User: How does a binder hold on to an exposed helix whose small hydrophobic side chains and phenylalanine lie between arginines and glutamates? It has to cover a greasy strip while accommodating charges of both signs. The target is a DUF4031 domain-containing protein from Stenotrophomonas maltophilia, and the design is a 90-residue minibinder.

Target: MTVYVDQLQNLGLRMSSRPVLSSRLFSDSTDLAELHALAARLGLRREWFRRCPRVPHYVVTENKRRQALLAGALEVDEARALALWRVRRGLVVEVAERAFEQ

Starting binder: SLSTLSKEEAKRELRAIVSEFLEVKDEGKRLPAIVRMARRLGRLAKRVGLKREIKRIVLASVDDLQDPETPEDVEEVMDGLVARAEAAID

Here is the predicted structure of the unmutated complex.
């Protein structure tokens, strides 16, 4: 599984004008097919997909986060998430560099 | 065909490549669009003799497209690429 959830935090999500804790559902792969497939199984709509900040992701509430974990997504803390994002970001730059040289 | 470009021809081609990239709206097609854009810019950079400098500009821009604190406006990043690459051509 290349899909992860970080910790519940304040990502700016509001429900009925109240802040709601949420997590990022994201992938360490440059191919996002698995992420989108899992999101669809959880009932997330594709238009909720965000490219920033930090990483392409879906925002998930606590219930959707739990469903993602049950479906096999991997739980990561902040340090691990930042490391995964840095690696993925570098992979995209590497792919662009190889294409530039061709 | 000629292997060299005038400065104005190079700038026109640069803007056309970037415009085509900006027309891609589907998130699933973003990485292939980056790949296609980078390849075309690499070929342009070779023809104008600015491979090293345009490469640096292109890769920095690709990196900025993924920065969590970068504005959500992809056009702003790409306007910066065009401005810097055009300055290098001049």
């Amino acid at each position: 599984m290349t899909v992860y959830v970080d910790q519940l935090q304040n990502l700016g999500l509001r429900m009925s004008s109240r802040p709601v804790l949420s997590s990022r559902l994201f992938s360490d792969s440059t191919d996002l097919a698995e992420l989108h497939a899992l999101a669809a199984r959880l009932g997330l709509r594709r238009e909720w997909f965000r490219r920033c900040p930090r990483v392409p992701h879906y925002v998930v509430t606590e219930n959707k986060r739990r469903q993602a974990l049950l479906a096999g997504a991997l739980e990561v803390d902040e340090a691990r998430a930042l490391a995964l994002w840095r690696v993925r970001r570098g992979l995209v730059v590497e792919v662009a560099e190889r294409a530039f040289e061709q | 065909s000629l292997s060299t470009l005038s400065k104005e021809e190079a700038k026109r081609e640069l803007r056309a490549i970037v415009s085509e990239f900006l027309e891609v709206k589907d998130e699933g097609k973003r990485l292939p669009a980056i790949v296609r854009m980078a390849r075309r810019l690499g070929r342009l950079a070779k023809r104008v003799g600015l491979k090293r400098e345009i490469k640096r500009i292109v890769l920095a821009s690709v990196d900025d497209l993924q920065d969590p604190e970068t504005p959500e406006d992809v056009e702003e990043v790409m306007d910066g690429l065009v401005a810097r690459a055009e300055a290098a051509i001049d």

Advisor: Every structure and outcome here is computed, with no measurement behind it. In the starting model, binder helices 2 and 3 lie against the target helix bearing V92, V93, A96 and F100. Binder K51 and K55 meet the glutamates at one end, while binder D63 and D67 meet target R89 at the other.

User: What does A45I do in binder helix 2?

Advisor: The prediction is essentially unchanged, so the starting design stays. The alanine rests against target F100, whereas isoleucine finds no lasting contact, and binder I54 also loses touch with that ring. The extra bulk buys no extra packing.

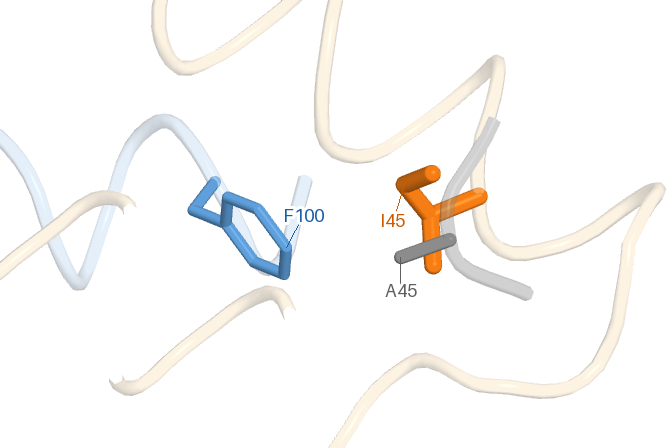
A45I beside target F100, with the old side chain gray, the new one orange and target residues blue. These views use one predicted model apiece and draw its polar contacts as dashes; the discussion ignores those that don't recur across predictions.

User: And Q66E, in helix 3?

Advisor: The calculation has no real preference, and the mutation is not kept. Glutamate retains the glutamine's packing on target R89 and V92 and adds salt bridges to target R51 and R88. Exposed charge pairs may barely repay the cost of shedding water.

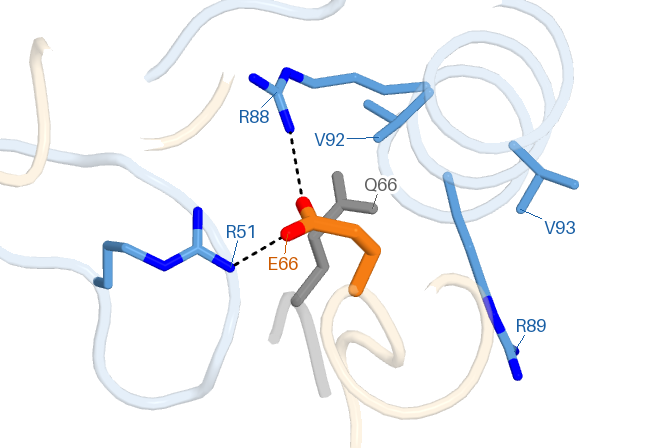
Q66E with target R51, R88, R89, V92 and V93.

User: What about K55H with V62F, both in helix 3?

Advisor: This variant is strongly disfavored by the calculation and is dropped. Binder K55 pairs with target E97 and E101 and lies against F100, while binder V62 sits on target V93 and A96. With both replaced, no reliable bound arrangement emerges. Lost charge or crowding by the phenylalanine could be responsible.

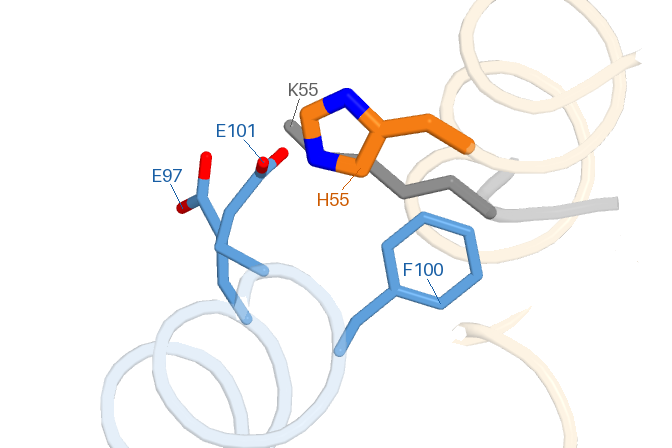
K55H with target E97, F100 and E101.

User: Suppose the same positions take K55N and V62N?

Advisor: That brings a large predicted loss, and the binder again cannot be placed with confidence. Asparagine lacks both lysine's charged reach and valine's hydrophobic surface. At least one of these positions probably matters greatly, though the pair cannot show which. The starting design stands.

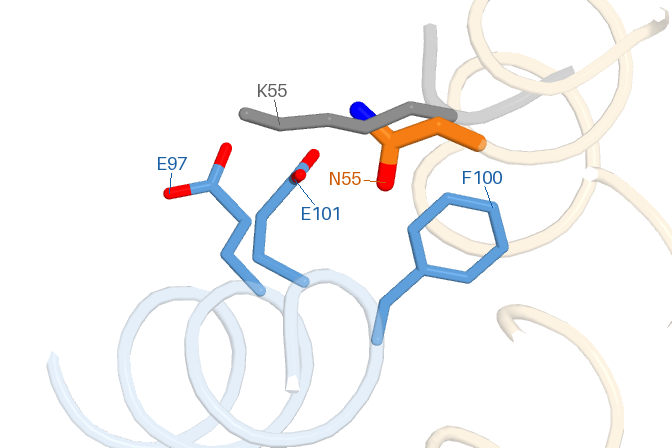
K55N with target E97, F100 and E101.

User: How do G42A in helix 2 and D63N in helix 3 fare together?

Advisor: The predicted effect is negative, so neither is kept. Binder A42 packs against target F100, which the glycine only grazes, but binder A45 loses that contact. Binder N63 hydrogen-bonds to target R89 without the aspartate's salt bridge. The missing charge is a plausible cause, as is the shifted packing along helix 2.

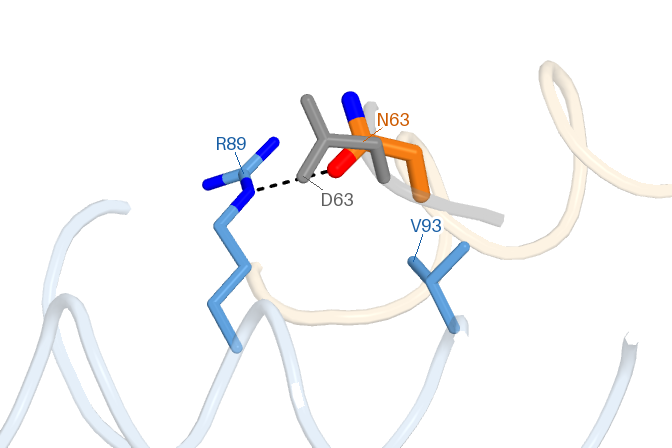
D63N with target R89 and V93.

User: What happens with R39L in helix 2?

Advisor: It comes out about level and is set aside. Leucine lies against target A99 just as arginine does, which suggests that this contact needs no charge.

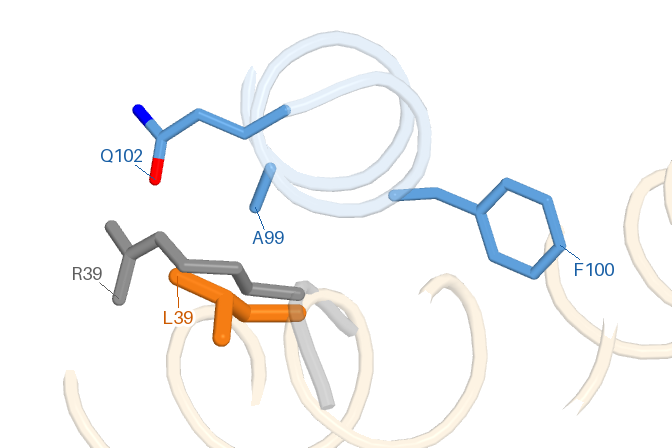
R39L with target A99, F100 and Q102.

User: And L31Q in helix 2 with L59K in helix 3?

Advisor: The predicted effect is neutral, and neither carries forward. Binder Q31 only skims target T30, where leucine packs. Binder K59 gives up the leucine's contact with target A96 but forms a salt bridge to E97. These changes may offset each other, or each may be minor.

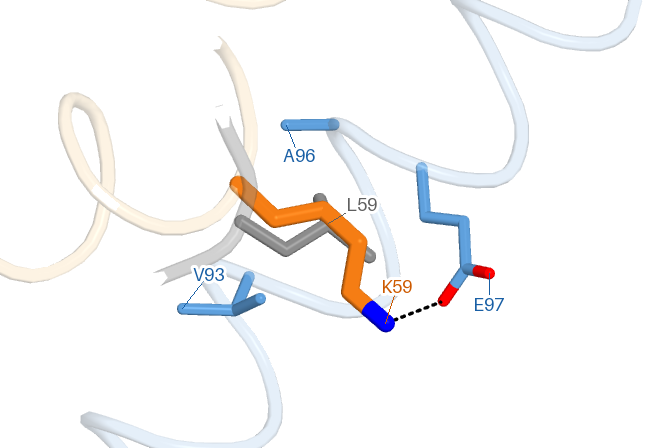
L59K with target V93, A96 and E97.

User: What does K55R do by itself?

Advisor: The calculation treats it as a tie, so lysine stays. Arginine preserves the salt bridges to target E97 and E101 and the packing on F100. Either long, positive side chain appears to suit this acidic patch.

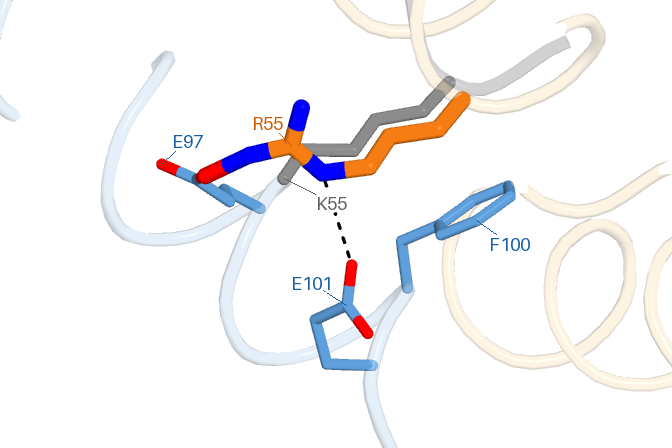
K55R with target E97, F100 and E101.

User: How about the charge reversal E72K in helix 4?

Advisor: There is no clear predicted gain or loss, and it is not adopted. Neither side chain holds a steady contact with the target. Nearby, binder P68 reaches target W85 and R89, and binder E69 pairs with target R86, without evident benefit.

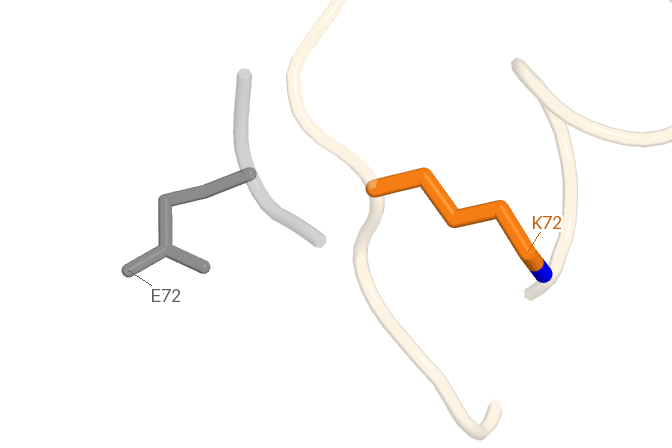
E72K, with the old binder overlaid on the new pose and no target residue near enough to draw.

User: What comes of L59V with Q66F?

Advisor: The variant is neither favored nor disfavored, leaving the start in place. Binder V59 keeps target E97 but no longer reaches V93 or A96. Binder F66 packs against target R88 and V92 and makes a backbone hydrogen bond to R51, while binder D63 loses its backbone hydrogen bond to target R89. The interface seems to trade contacts evenly.

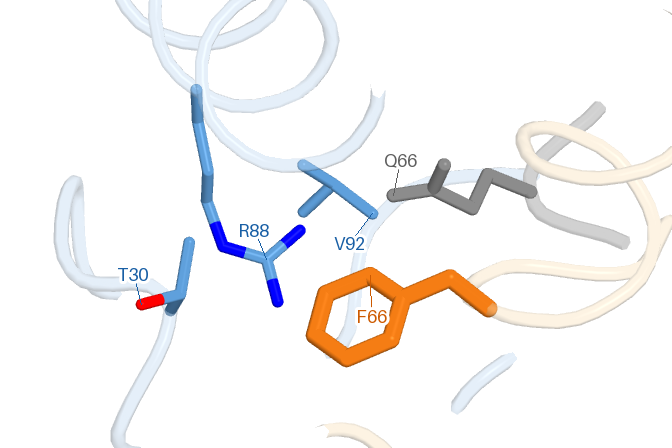
Q66F with target T30, R88 and V92, the old binder overlaid on the new pose.

User: And V35E in helix 2?

Advisor: The prediction hardly moves, so valine stays. It only brushes target V95 and A99, whereas the longer glutamate settles against V95 but finds no partner for its charge.

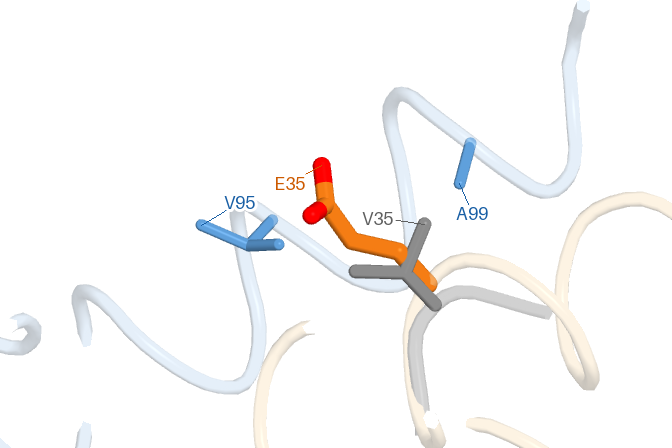
V35E with target V95 and A99.

User: What about V58F in helix 3?

Advisor: The calculation is indifferent, and the mutation is left behind. The ring keeps the valine's contact with target F100 and adds A96, but binder A38 loses target A96 and binder D63 loses target V93. The bulk seems mainly to redistribute packing.

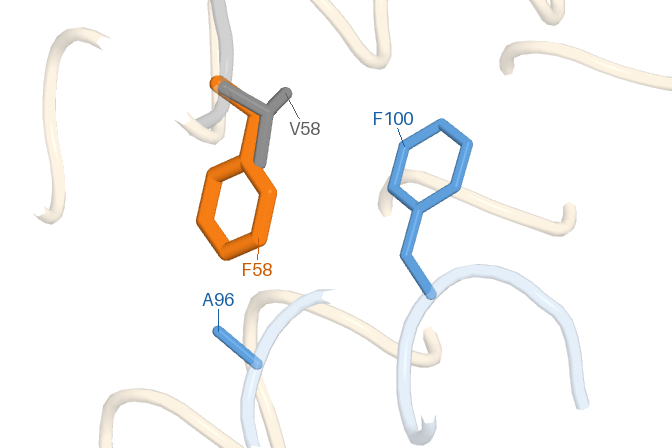
V58F with target A96 and F100.

User: What does G28D do, near the beginning of helix 2?

Advisor: It gives a predicted gain and becomes the best design so far. Glycine scarcely reaches target R46, while aspartate forms a salt bridge with it and a hydrogen bond to target H36. The likely benefit is an added anchor away from the main target helix, at a position that had no side chain to offer.

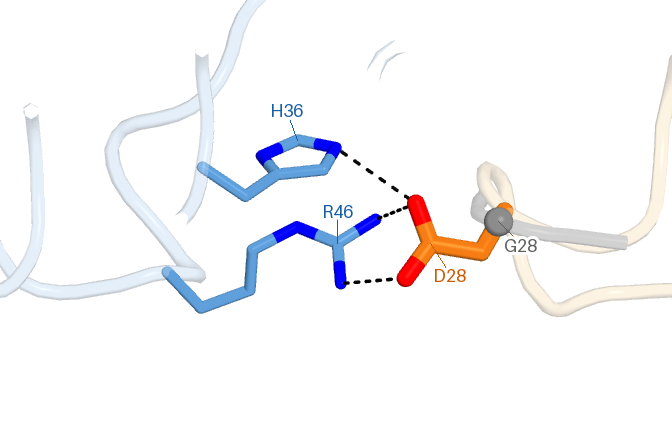
G28D with target H36 and R46.

User: On that background, what about E69L in the loop after helix 3?

Advisor: It is disfavored by the calculation, so the design keeps G28D alone. Binder E69 now rests on target C52, and leucine holds no stable contact. Binder E27 also loses target F49, and binder D28 its bond to target H36. A hydrophobic residue in this loop may disturb how that end of the binder sits.

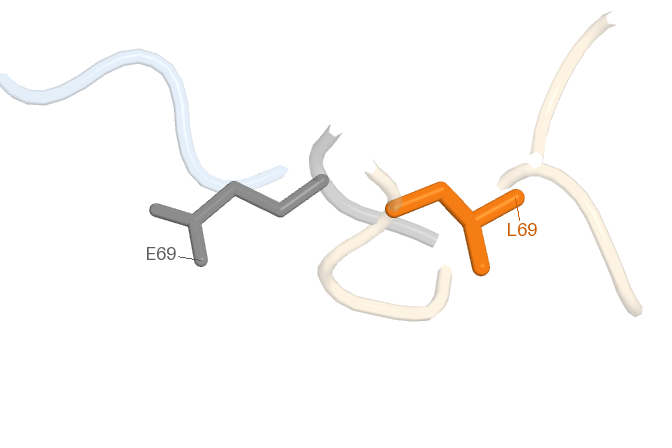
E69L, with the old binder overlaid on the new pose and no target residue close enough to show.

User: How do L31F in helix 2 and P68A in that loop fare?

Advisor: The predicted effect is positive, and both join G28D in the best design so far. Where leucine contacts target T30, phenylalanine spans T30, V92 and V95. Binder position 68 only grazes target R51 and C52 as either proline or alanine. The ring's broader hydrophobic coverage is a plausible explanation, but no variant separates the two mutations. The bond from binder D28 to target H36 disappears, so it seems dispensable.

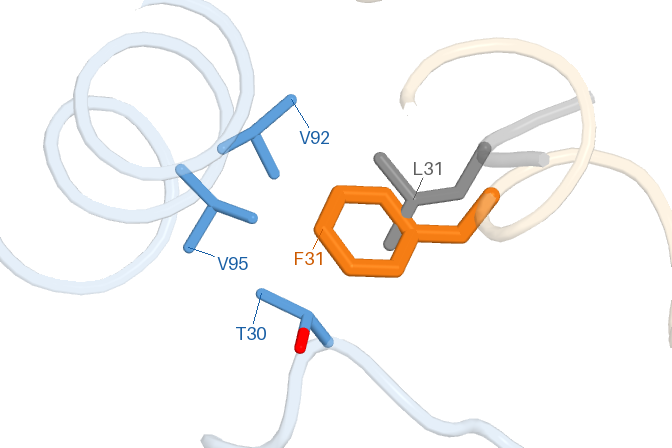
L31F with target T30, V92 and V95.

User: What does Q66M do from there?

Advisor: It causes a large predicted loss and is discarded. Methionine still packs against target R89 and V92, but it cannot donate the hydrogen bond that glutamine now makes to the R89 backbone. Glutamate and phenylalanine, the latter alongside L59V, are tolerated in the starting design, which lacks that bond. The need for glutamine may therefore depend on the background.

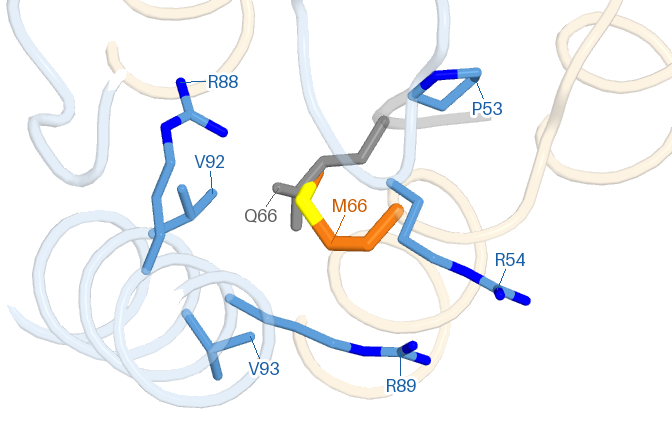
Q66M with target residues including R88, R89, V92 and V93.

User: And Q66M combined with E27Q in helix 2?

Advisor: The calculation strongly disfavors this pair, and neither is kept. The bond to the target R89 backbone is again absent, and binder Q27 touches target F49 and R51 without the glutamate's salt bridge to R51. Since Q66M alone gives a large loss, the contribution of E27Q is unclear.

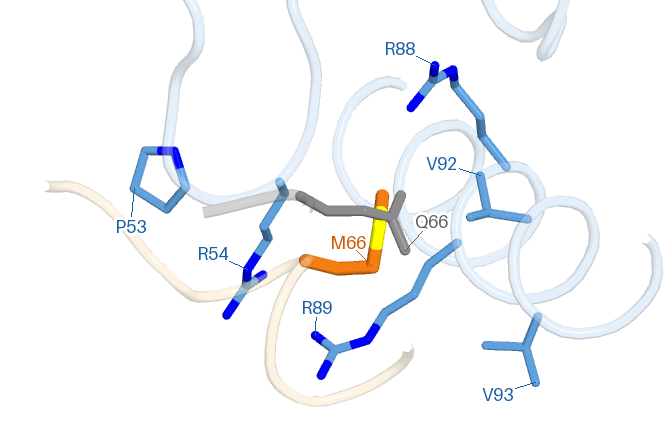
Q66M in the paired variant, with target residues including R88, R89, V92 and V93.

User: What about V62A with D63Q in helix 3?

Advisor: The predicted effect is strongly negative, and the best design so far stands. Alanine hardly reaches target A96, against which valine packs. Glutamine loses the aspartate's salt bridge and backbone hydrogen bond to target R89, along with most of its contact with V93. Either mutation could account for the result.

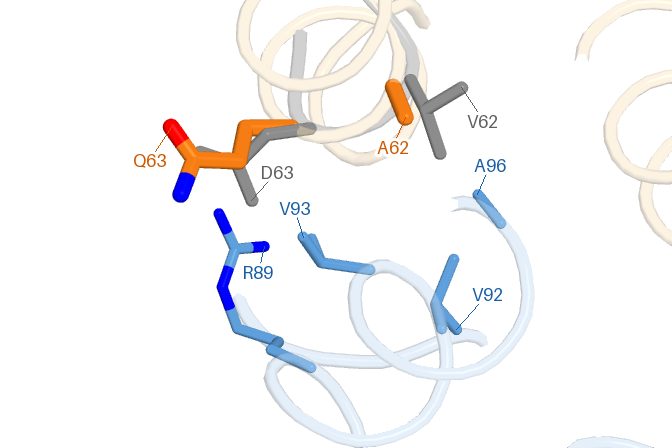
D63Q and V62A with target R89, V92, V93 and A96.

User: Which design comes out best overall?

Advisor: The one carrying G28D, L31F and P68A, which shows a large predicted gain over the start and a confidently modelled interface.

Final binder: SLSTLSKEEAKRELRAIVSEFLEVKDEDKRFPAIVRMARRLGRLAKRVGLKREIKRIVLASVDDLQDAETPEDVEEVMDGLVARAEAAID

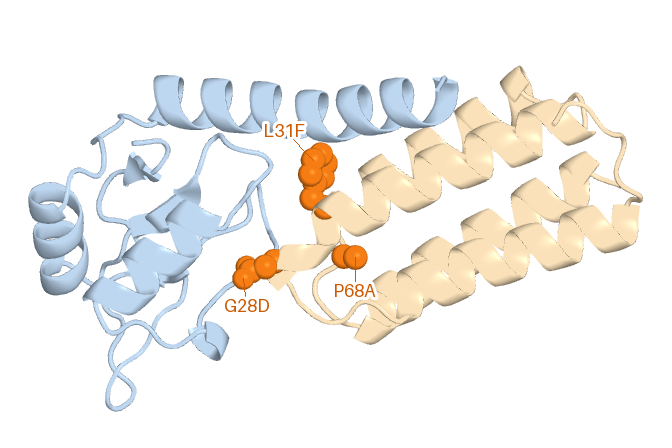
The final complex, with the target pale blue, the binder pale orange and side chains that differ from the start as orange spheres.

User: So what does this target want from a binder?

Advisor: The predictions favor a hydrophobic center with matched charges at its ends. Binder A45, I54 and V58 surround target F100, while binder A38, L59 and V62 cover the strip around target A96. Enlarging binder position 45 or 58 brings no advantage. Target E97 and E101 are suited by lysine or arginine at binder position 55. Target R89 is met by binder D63 and D67, with binder Q66 donating a hydrogen bond to its backbone.

The predicted gains come from the edge of the site: an aspartate at binder position 28 facing target R46, and an aromatic ring at binder position 31 over target T30, V92 and V95, seen only together with P68A.

The calculations argue against methionine at binder position 66 and leucine at 69. They also favor keeping the positive charge at binder position 55, the compact valine at 62 and the aspartate at 63, although the losses at those positions all come from paired mutations.